# Mutating a nanobody against ClpS

The target was the bacterial ATP-dependent Clp protease adapter protein ClpS.

Target sequence: MGASTSTIQKTRVKVKEPKRYKVIMHNDDFTSMEFVIFVLMNIFNKNEMEANDLMMKVHKGGSAIVGTYSYDIAKSKMEKTTALARQEGFPFKVTIEVV

Starting nanobody, numbered sequentially along the chain: EVQLVESGGGVVQPGGSLRLSCAASGFTFSSYFMSWVRQAPGKGPEWVSSISPSGRYTYYADSVKGRFTISRDNSKNTLYLQMNSLRPEDTALYYCAREKGIGPDSSDKSSQGTLVTVSS

The two are predicted to dock like this:
């Protein structure tokens, strides 16, 4: 029979930073450069210079990270971009990955 | 019909300069990204430089940065490449290309090419 000692342990809760998700655009031979620049400016809030630079990175590098967001925002931007691409007949591939 | 006709190639000594031109017709030149590509003897094509439709944004391969300048004059439907500080390894057939998509095989029209030879 052991005496039970009640220990009130106030654990300082470390604030866990929310997971961040990078959005990645992938090149293909059919999606137009103009469409990609449009999406970068209007869905990913890039200015004209940033949009042209990122489009060129996708073009020459095969893929590029175009933004980092919370999961829900990254998923929403990926889905909206994919829907717009399919509406225009483009096979544009956009993915998300945890940072 | 879409035509791209280049000119300005020739033989120069190392350290010299050349200016290439590419005259475009048969399409709305100002609506397209344009590129210069080169192919050295016995090698595959190498991207050199690209320029946005307005001419405002330019991009270069690392091997030519600081020595080459791409430009365009949309009122003359002409693309240019100013090549300075030329080296023997710049010797190649240079051609211009119209870009349509975002992939590596996305150019749909290319000129036939003009030879640049850098040697003493």
């Amino acid at each position: 029979m052991g005496a039970s000692t009640s220990t009130i342990q106030k654990t300082r809760v470390k604030v866990k930073e929310p997971k961040r998700y990078k959005v990645i655009m992938h090149n293909d031979d059919f999606t137009s450069m103009e469409f990609v620049i449009f999406v970068l400016m209007n869905i990913f809030n890039k200015n004209e210079m940033e949009a042209n630079d990122l489009m060129m990175k996708v073009h020459k590098g095969g893929s590029a990270i175009v933004g980092t967001y919370s999961y829900d925002i990254a998923k929403s931007k990926m889905e909206k971009t994919t829907a717009l691409a399919r509406q225009e007949g483009f096979p544009f591939k956009v993915t998300i990955e945890v940072v | 019909e879409v035509q791209l006709v280049e000119s300005g190639g020739g033989v120069v000594q190392p350290g010299g300069s050349l200016r290439l031109s590419c005259a475009a017709s048969g399409f709305t030149f100002s609506s397209y990204f344009m590129s210069w590509v080169r192919q050295a003897p016995g090698k595959g094509p190498e991207w050199v430089s690209s320029i946005s439709p307005s001419g405002r944004y330019t991009y270069y391969a690392d091997s030519v940065k600081g020595r080459f300048t791409i430009s365009r004059d949309n009122s003359k439907n002409t693309l240019y490449l100013q090549m300075n500080s030329l080296r023997p390894e710049d010797t190649a057939l240079y051609y211009c290309a119209r870009e349509k998509g975002i992939g590596p095989d996305s150019s749909d029209k290319s000129s036939q090419g003009t030879l640049v030879t850098v040697s003493s």

All structures and outcomes here were computed predictions, not laboratory measurements.

## Y59H + K100A

Y59H + K100A was predicted to be severely damaging. Binder Y59 had packed against target N52, D53 and M56. Histidine kept some hydrogen bonds but lost the packing on D53 and the bond to its backbone. Binder residue 100 only grazed the target before and after, making the lost tyrosine the likelier cause, although neither mutation was tested alone.

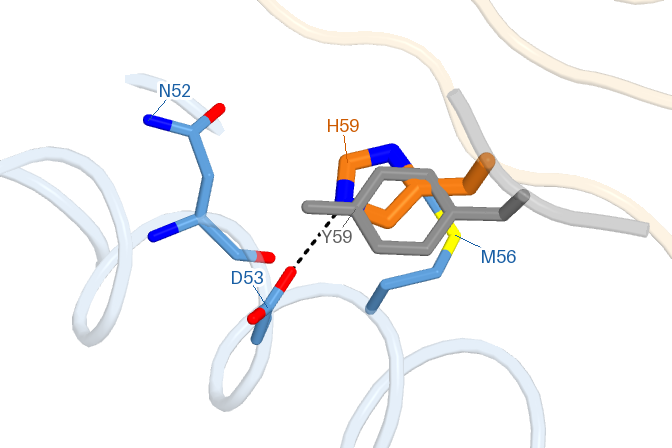
Y59H beside target N52, D53 and M56, with the old side chain gray, the new one orange and target residues blue. In every panel, a dashed line is a polar contact in that particular model; the text counts only contacts that most of the models share.

## Y59V + S106K

Predicted binding was greatly reduced by Y59V + S106K. The variant could not be placed reliably, so its contacts were unknown. Binder S106 had been peripheral, whereas valine at 59 lacked the reach and hydroxyl with which tyrosine had engaged target D53.

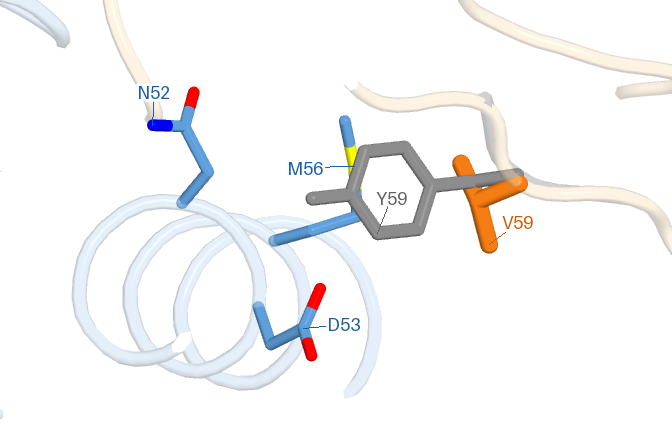
Y59V laid onto the parent's pose, near target N52, D53 and M56.

## Y59K + D105E

Y59K + D105E gave a large predicted loss and no dependable pose. Glutamate preserved the negative charge that binder D105 had held near target D29. Lysine might have paired with target D53, but its flexible chain was probably a poor substitute for the ring.

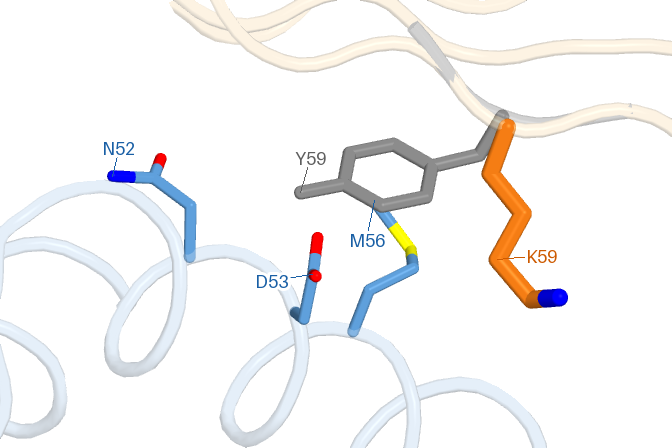
Y59K superimposed on the parent's pose, with target N52, D53 and M56.

## R56Y + Y57R

R56Y + Y57R was less likely to bind, by the model. Target E48 lost both a salt bridge from binder R56 and a hydrogen bond from binder Y57. Both new residues packed against target M49, and R57 paired with target D53, apparently without compensating. Binder Y59 also lost its packing on target N52.

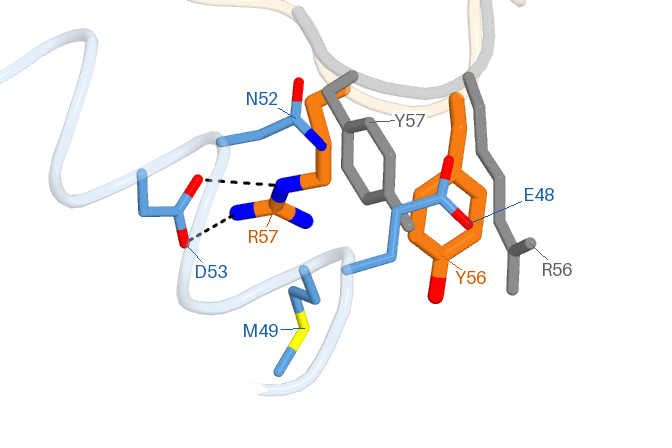
R56Y + Y57R among target E48, M49, N52 and D53.

## F33W

F33W was predicted to be advantageous and entered the parent sequence. Tryptophan retained contact with target M33, M55 and M56, gave up I37 and added a hydrogen bond to target E34. Its broad ring plausibly suited the pliable methionines, while supplying a hydrogen-bond donor that phenylalanine lacked.

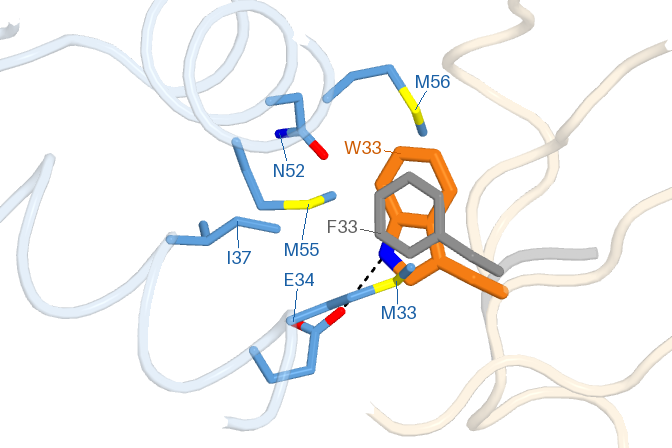
F33W with target M33, E34, I37, N52, M55 and M56.

## Y57Q + Y59I

With Y57Q + Y59I, predicted binding fell sharply, and no reliable complex emerged. The two tyrosines had covered a helical stretch of the target and hydrogen-bonded to its E48 and D53. The result was consistent with a need for binder Y59, without isolating it.

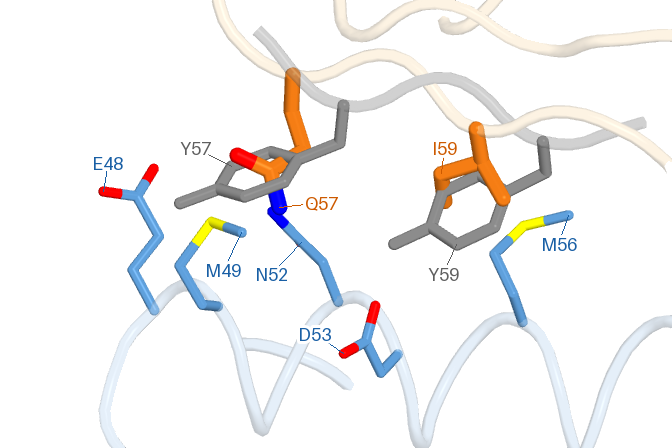
Y57Q + Y59I alongside target E48, M49, N52, D53 and M56.

## Y57K + K100M

Y57K + K100M produced a predicted loss. Like arginine before it, binder K57 abandoned target E48 and formed a salt bridge with D53, suggesting that this charge pairing offered little. Binder M100 scarcely met the target, while binder I102 and G103 lost backbone hydrogen bonds to target D28 and H59, respectively.

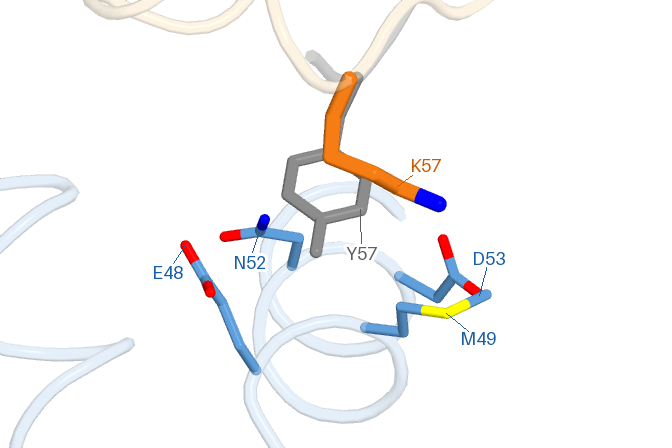
Y57K near target E48, M49, N52 and D53.

## G101R + D105N

Predicted binding was improved by G101R + D105N, and both mutations joined F33W in the parent sequence. Where glycine had made only glancing contact, R101 lay against target loop residues D29, F30 and T31 and hydrogen-bonded to the F30 backbone. Binder N105 replaced a likely repulsion from target D29 with packing and an extra hydrogen bond. Either mutation could have supplied the gain.

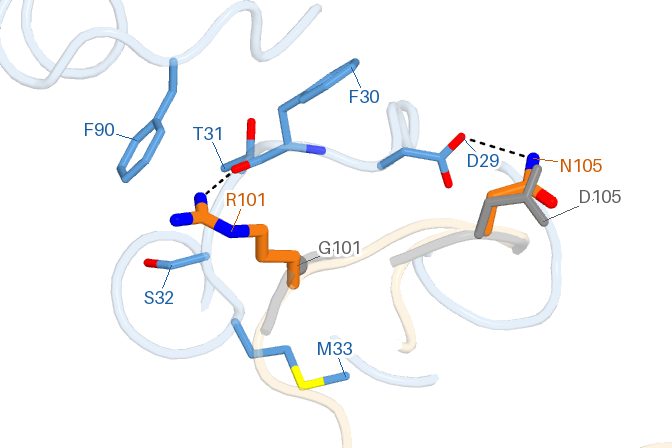
G101R + D105N with target D29, F30, T31, S32, M33 and F90.

## R56L

R56L left predicted binding essentially unchanged and was not kept. The salt bridge to target E48 disappeared, and leucine found no consistent partner. That bridge therefore seemed dispensable, perhaps because water competed well for both charges.

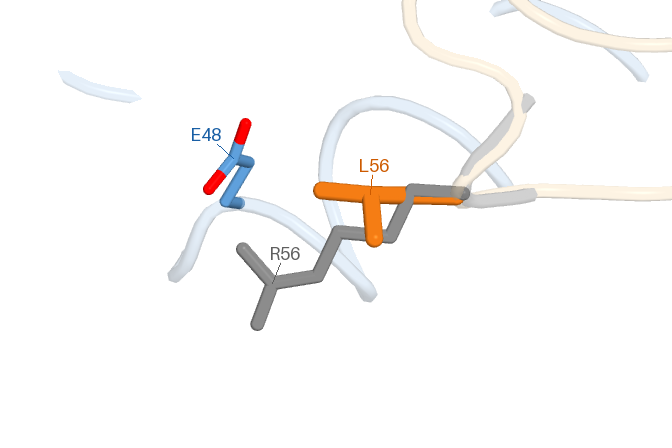
R56L beside target E48.

## W33L + Y59N

The model made W33L + Y59N far less likely to bind and gave it no trustworthy placement. Binder W33 had rested on target M33, M55 and M56, and binder Y59 on D53 and M56. Shrinking both rings probably left this shared surface poorly covered.

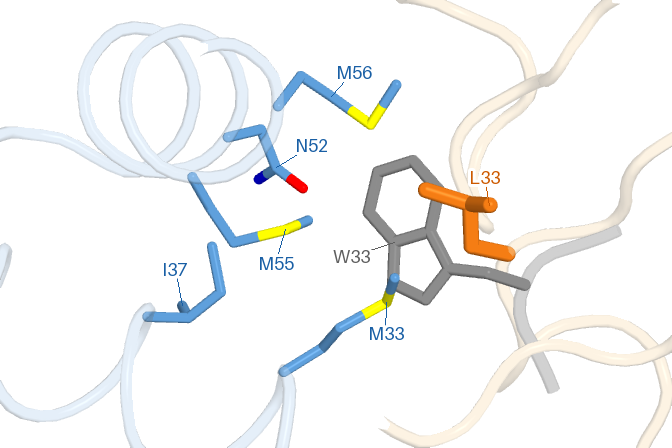
W33L among target M33, I37, N52, M55 and M56.

## E99L

E99L was predicted to be damaging. Leucine still packed against target M33 but could not reproduce glutamate's hydrogen bond to target H59 or its salt bridge to target K60. An acidic side chain appeared better suited to this polar edge of the methionine patch.

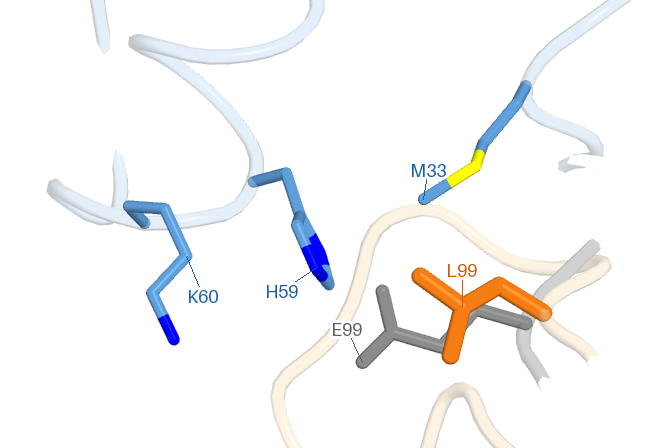
E99L with target M33, H59 and K60.

## Y59H + K100V

A large predicted loss followed Y59H + K100V. Binder V100 preserved the parent's backbone hydrogen bond to target M33. The new histidine still bonded to target D53 but again lost the packing there and the bond to its backbone, suggesting that the shorter ring fitted poorly. Binder E99 and R101 also lost hydrogen bonds.

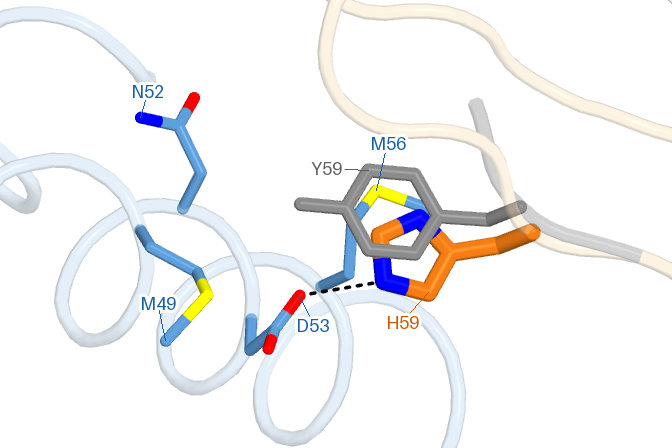
Y59H near target M49, N52, D53 and M56.

## I102Q + S106I

I102Q + S106I greatly reduced predicted binding. Binder I102 had nestled among target residues including M33, V36, M55 and F92, whereas glutamine contacted only T31 and H59. Binder position 106 made little contact in either form, so putting a polar amide at a largely hydrophobic pocket was the likelier cause.

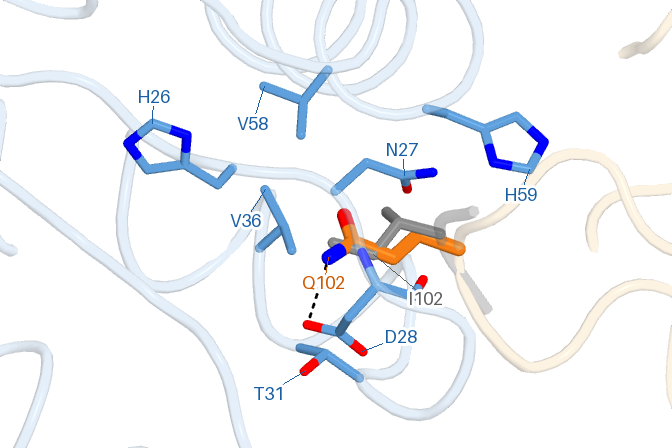
I102Q with target H26, N27, D28, T31, V36, V58 and H59.

## K100Y + R101L

K100Y + R101L was predicted to be tolerated, and the parent sequence stayed as it was. Binder Y100 kept the backbone bond to target M33. Binder L101 lost the hydrogen bond to target F30 but packed along D29 through S32, suggesting that this loop did not require arginine's charge.

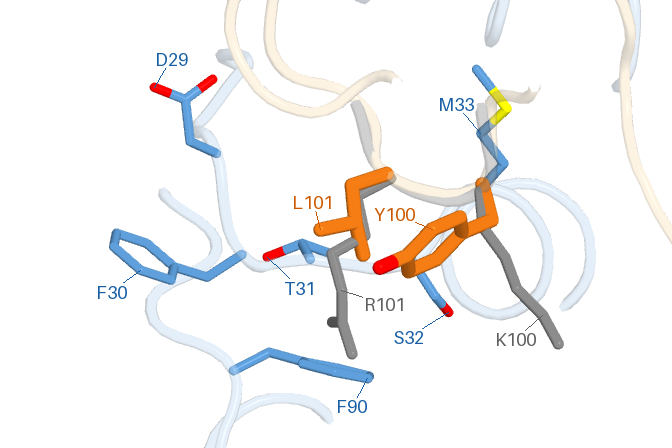
K100Y + R101L beside target D29, F30, T31, S32, M33 and F90.

## S50Q + Y57G

S50Q + Y57G brought a predicted gain and became the parent sequence. Binder Q50 packed against target M56, which serine had hardly reached. Glycine surrendered nearly all the contacts of Y57, but binder S54 gained a hydrogen bond to target E48, W47 reached target M56, and the G103 backbone bonded to target N27. Removing the ring may have let the binder settle differently, although the two mutations were not separated.

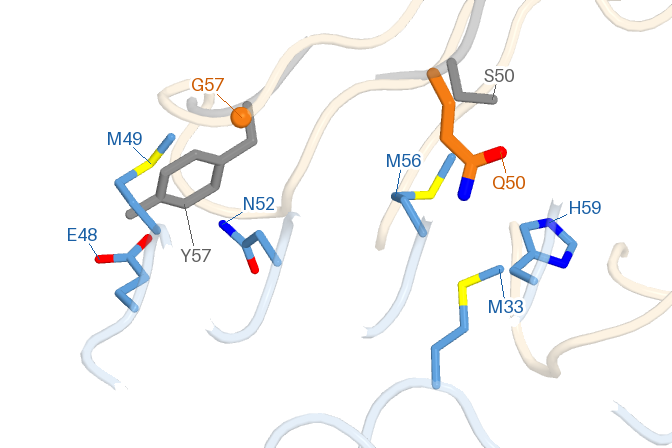
S50Q + Y57G with target M33, E48, M49, N52, M56 and H59.

## G103Y

G103Y was predicted to be highly damaging, leaving the pose uncertain. The backbone of binder G103 had hydrogen-bonded to target N27, D28 and H59. Such a close approach probably depended on glycine's small size or its freedom to adopt unusual backbone angles.

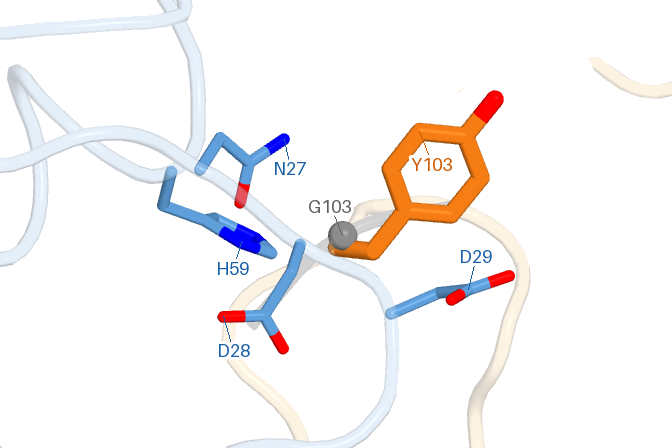
G103Y near target N27, D28, D29 and H59.

## F33W + S50Q + Y57G + G101R + D105N

The best design carried these five mutations. Its predicted binding was greatly improved over the start, and its interface was modelled with confidence.

Final sequence: EVQLVESGGGVVQPGGSLRLSCAASGFTFSSYWMSWVRQAPGKGPEWVSQISPSGRGTYYADSVKGRFTISRDNSKNTLYLQMNSLRPEDTALYYCAREKRIGPNSSDKSSQGTLVTVSS

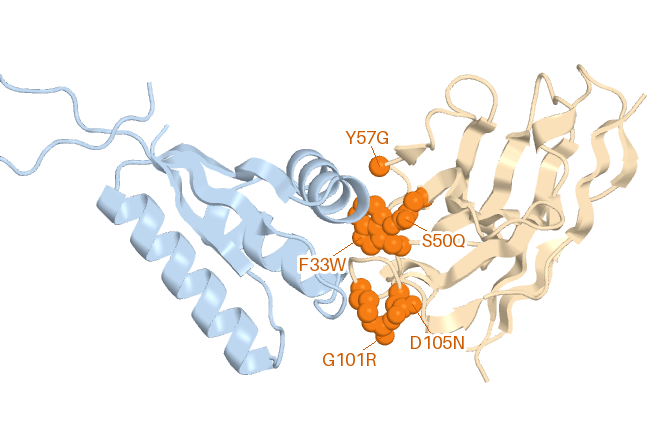
The whole final complex, with the target pale blue, the binder pale orange and side chains differing from the start as orange spheres.

## What the predictions favored

The predictions favored three binder anchors: tryptophan at 33 against the target's methionines, tyrosine at 59 packing and hydrogen-bonding around target D53, and hydrophobic isoleucine at 102 in the pocket lined by target V36, M55 and F92. Glycine at 103 and glutamate at 99 were each preferred to the one alternative tried.

Paired mutations supported a side chain large enough to pack at binder 101, neutral asparagine at 105 near target D29, and glutamine at 50 together with glycine at 57. Binder positions 56 and 100 appeared more permissive.

The changes to avoid, by the model, were bulk at binder 103, leucine at 99, a polar residue at 102, positive charge at 57 and replacement of Y59. The last three rested on double mutants, but every variant lacking Y59 suffered a large predicted loss.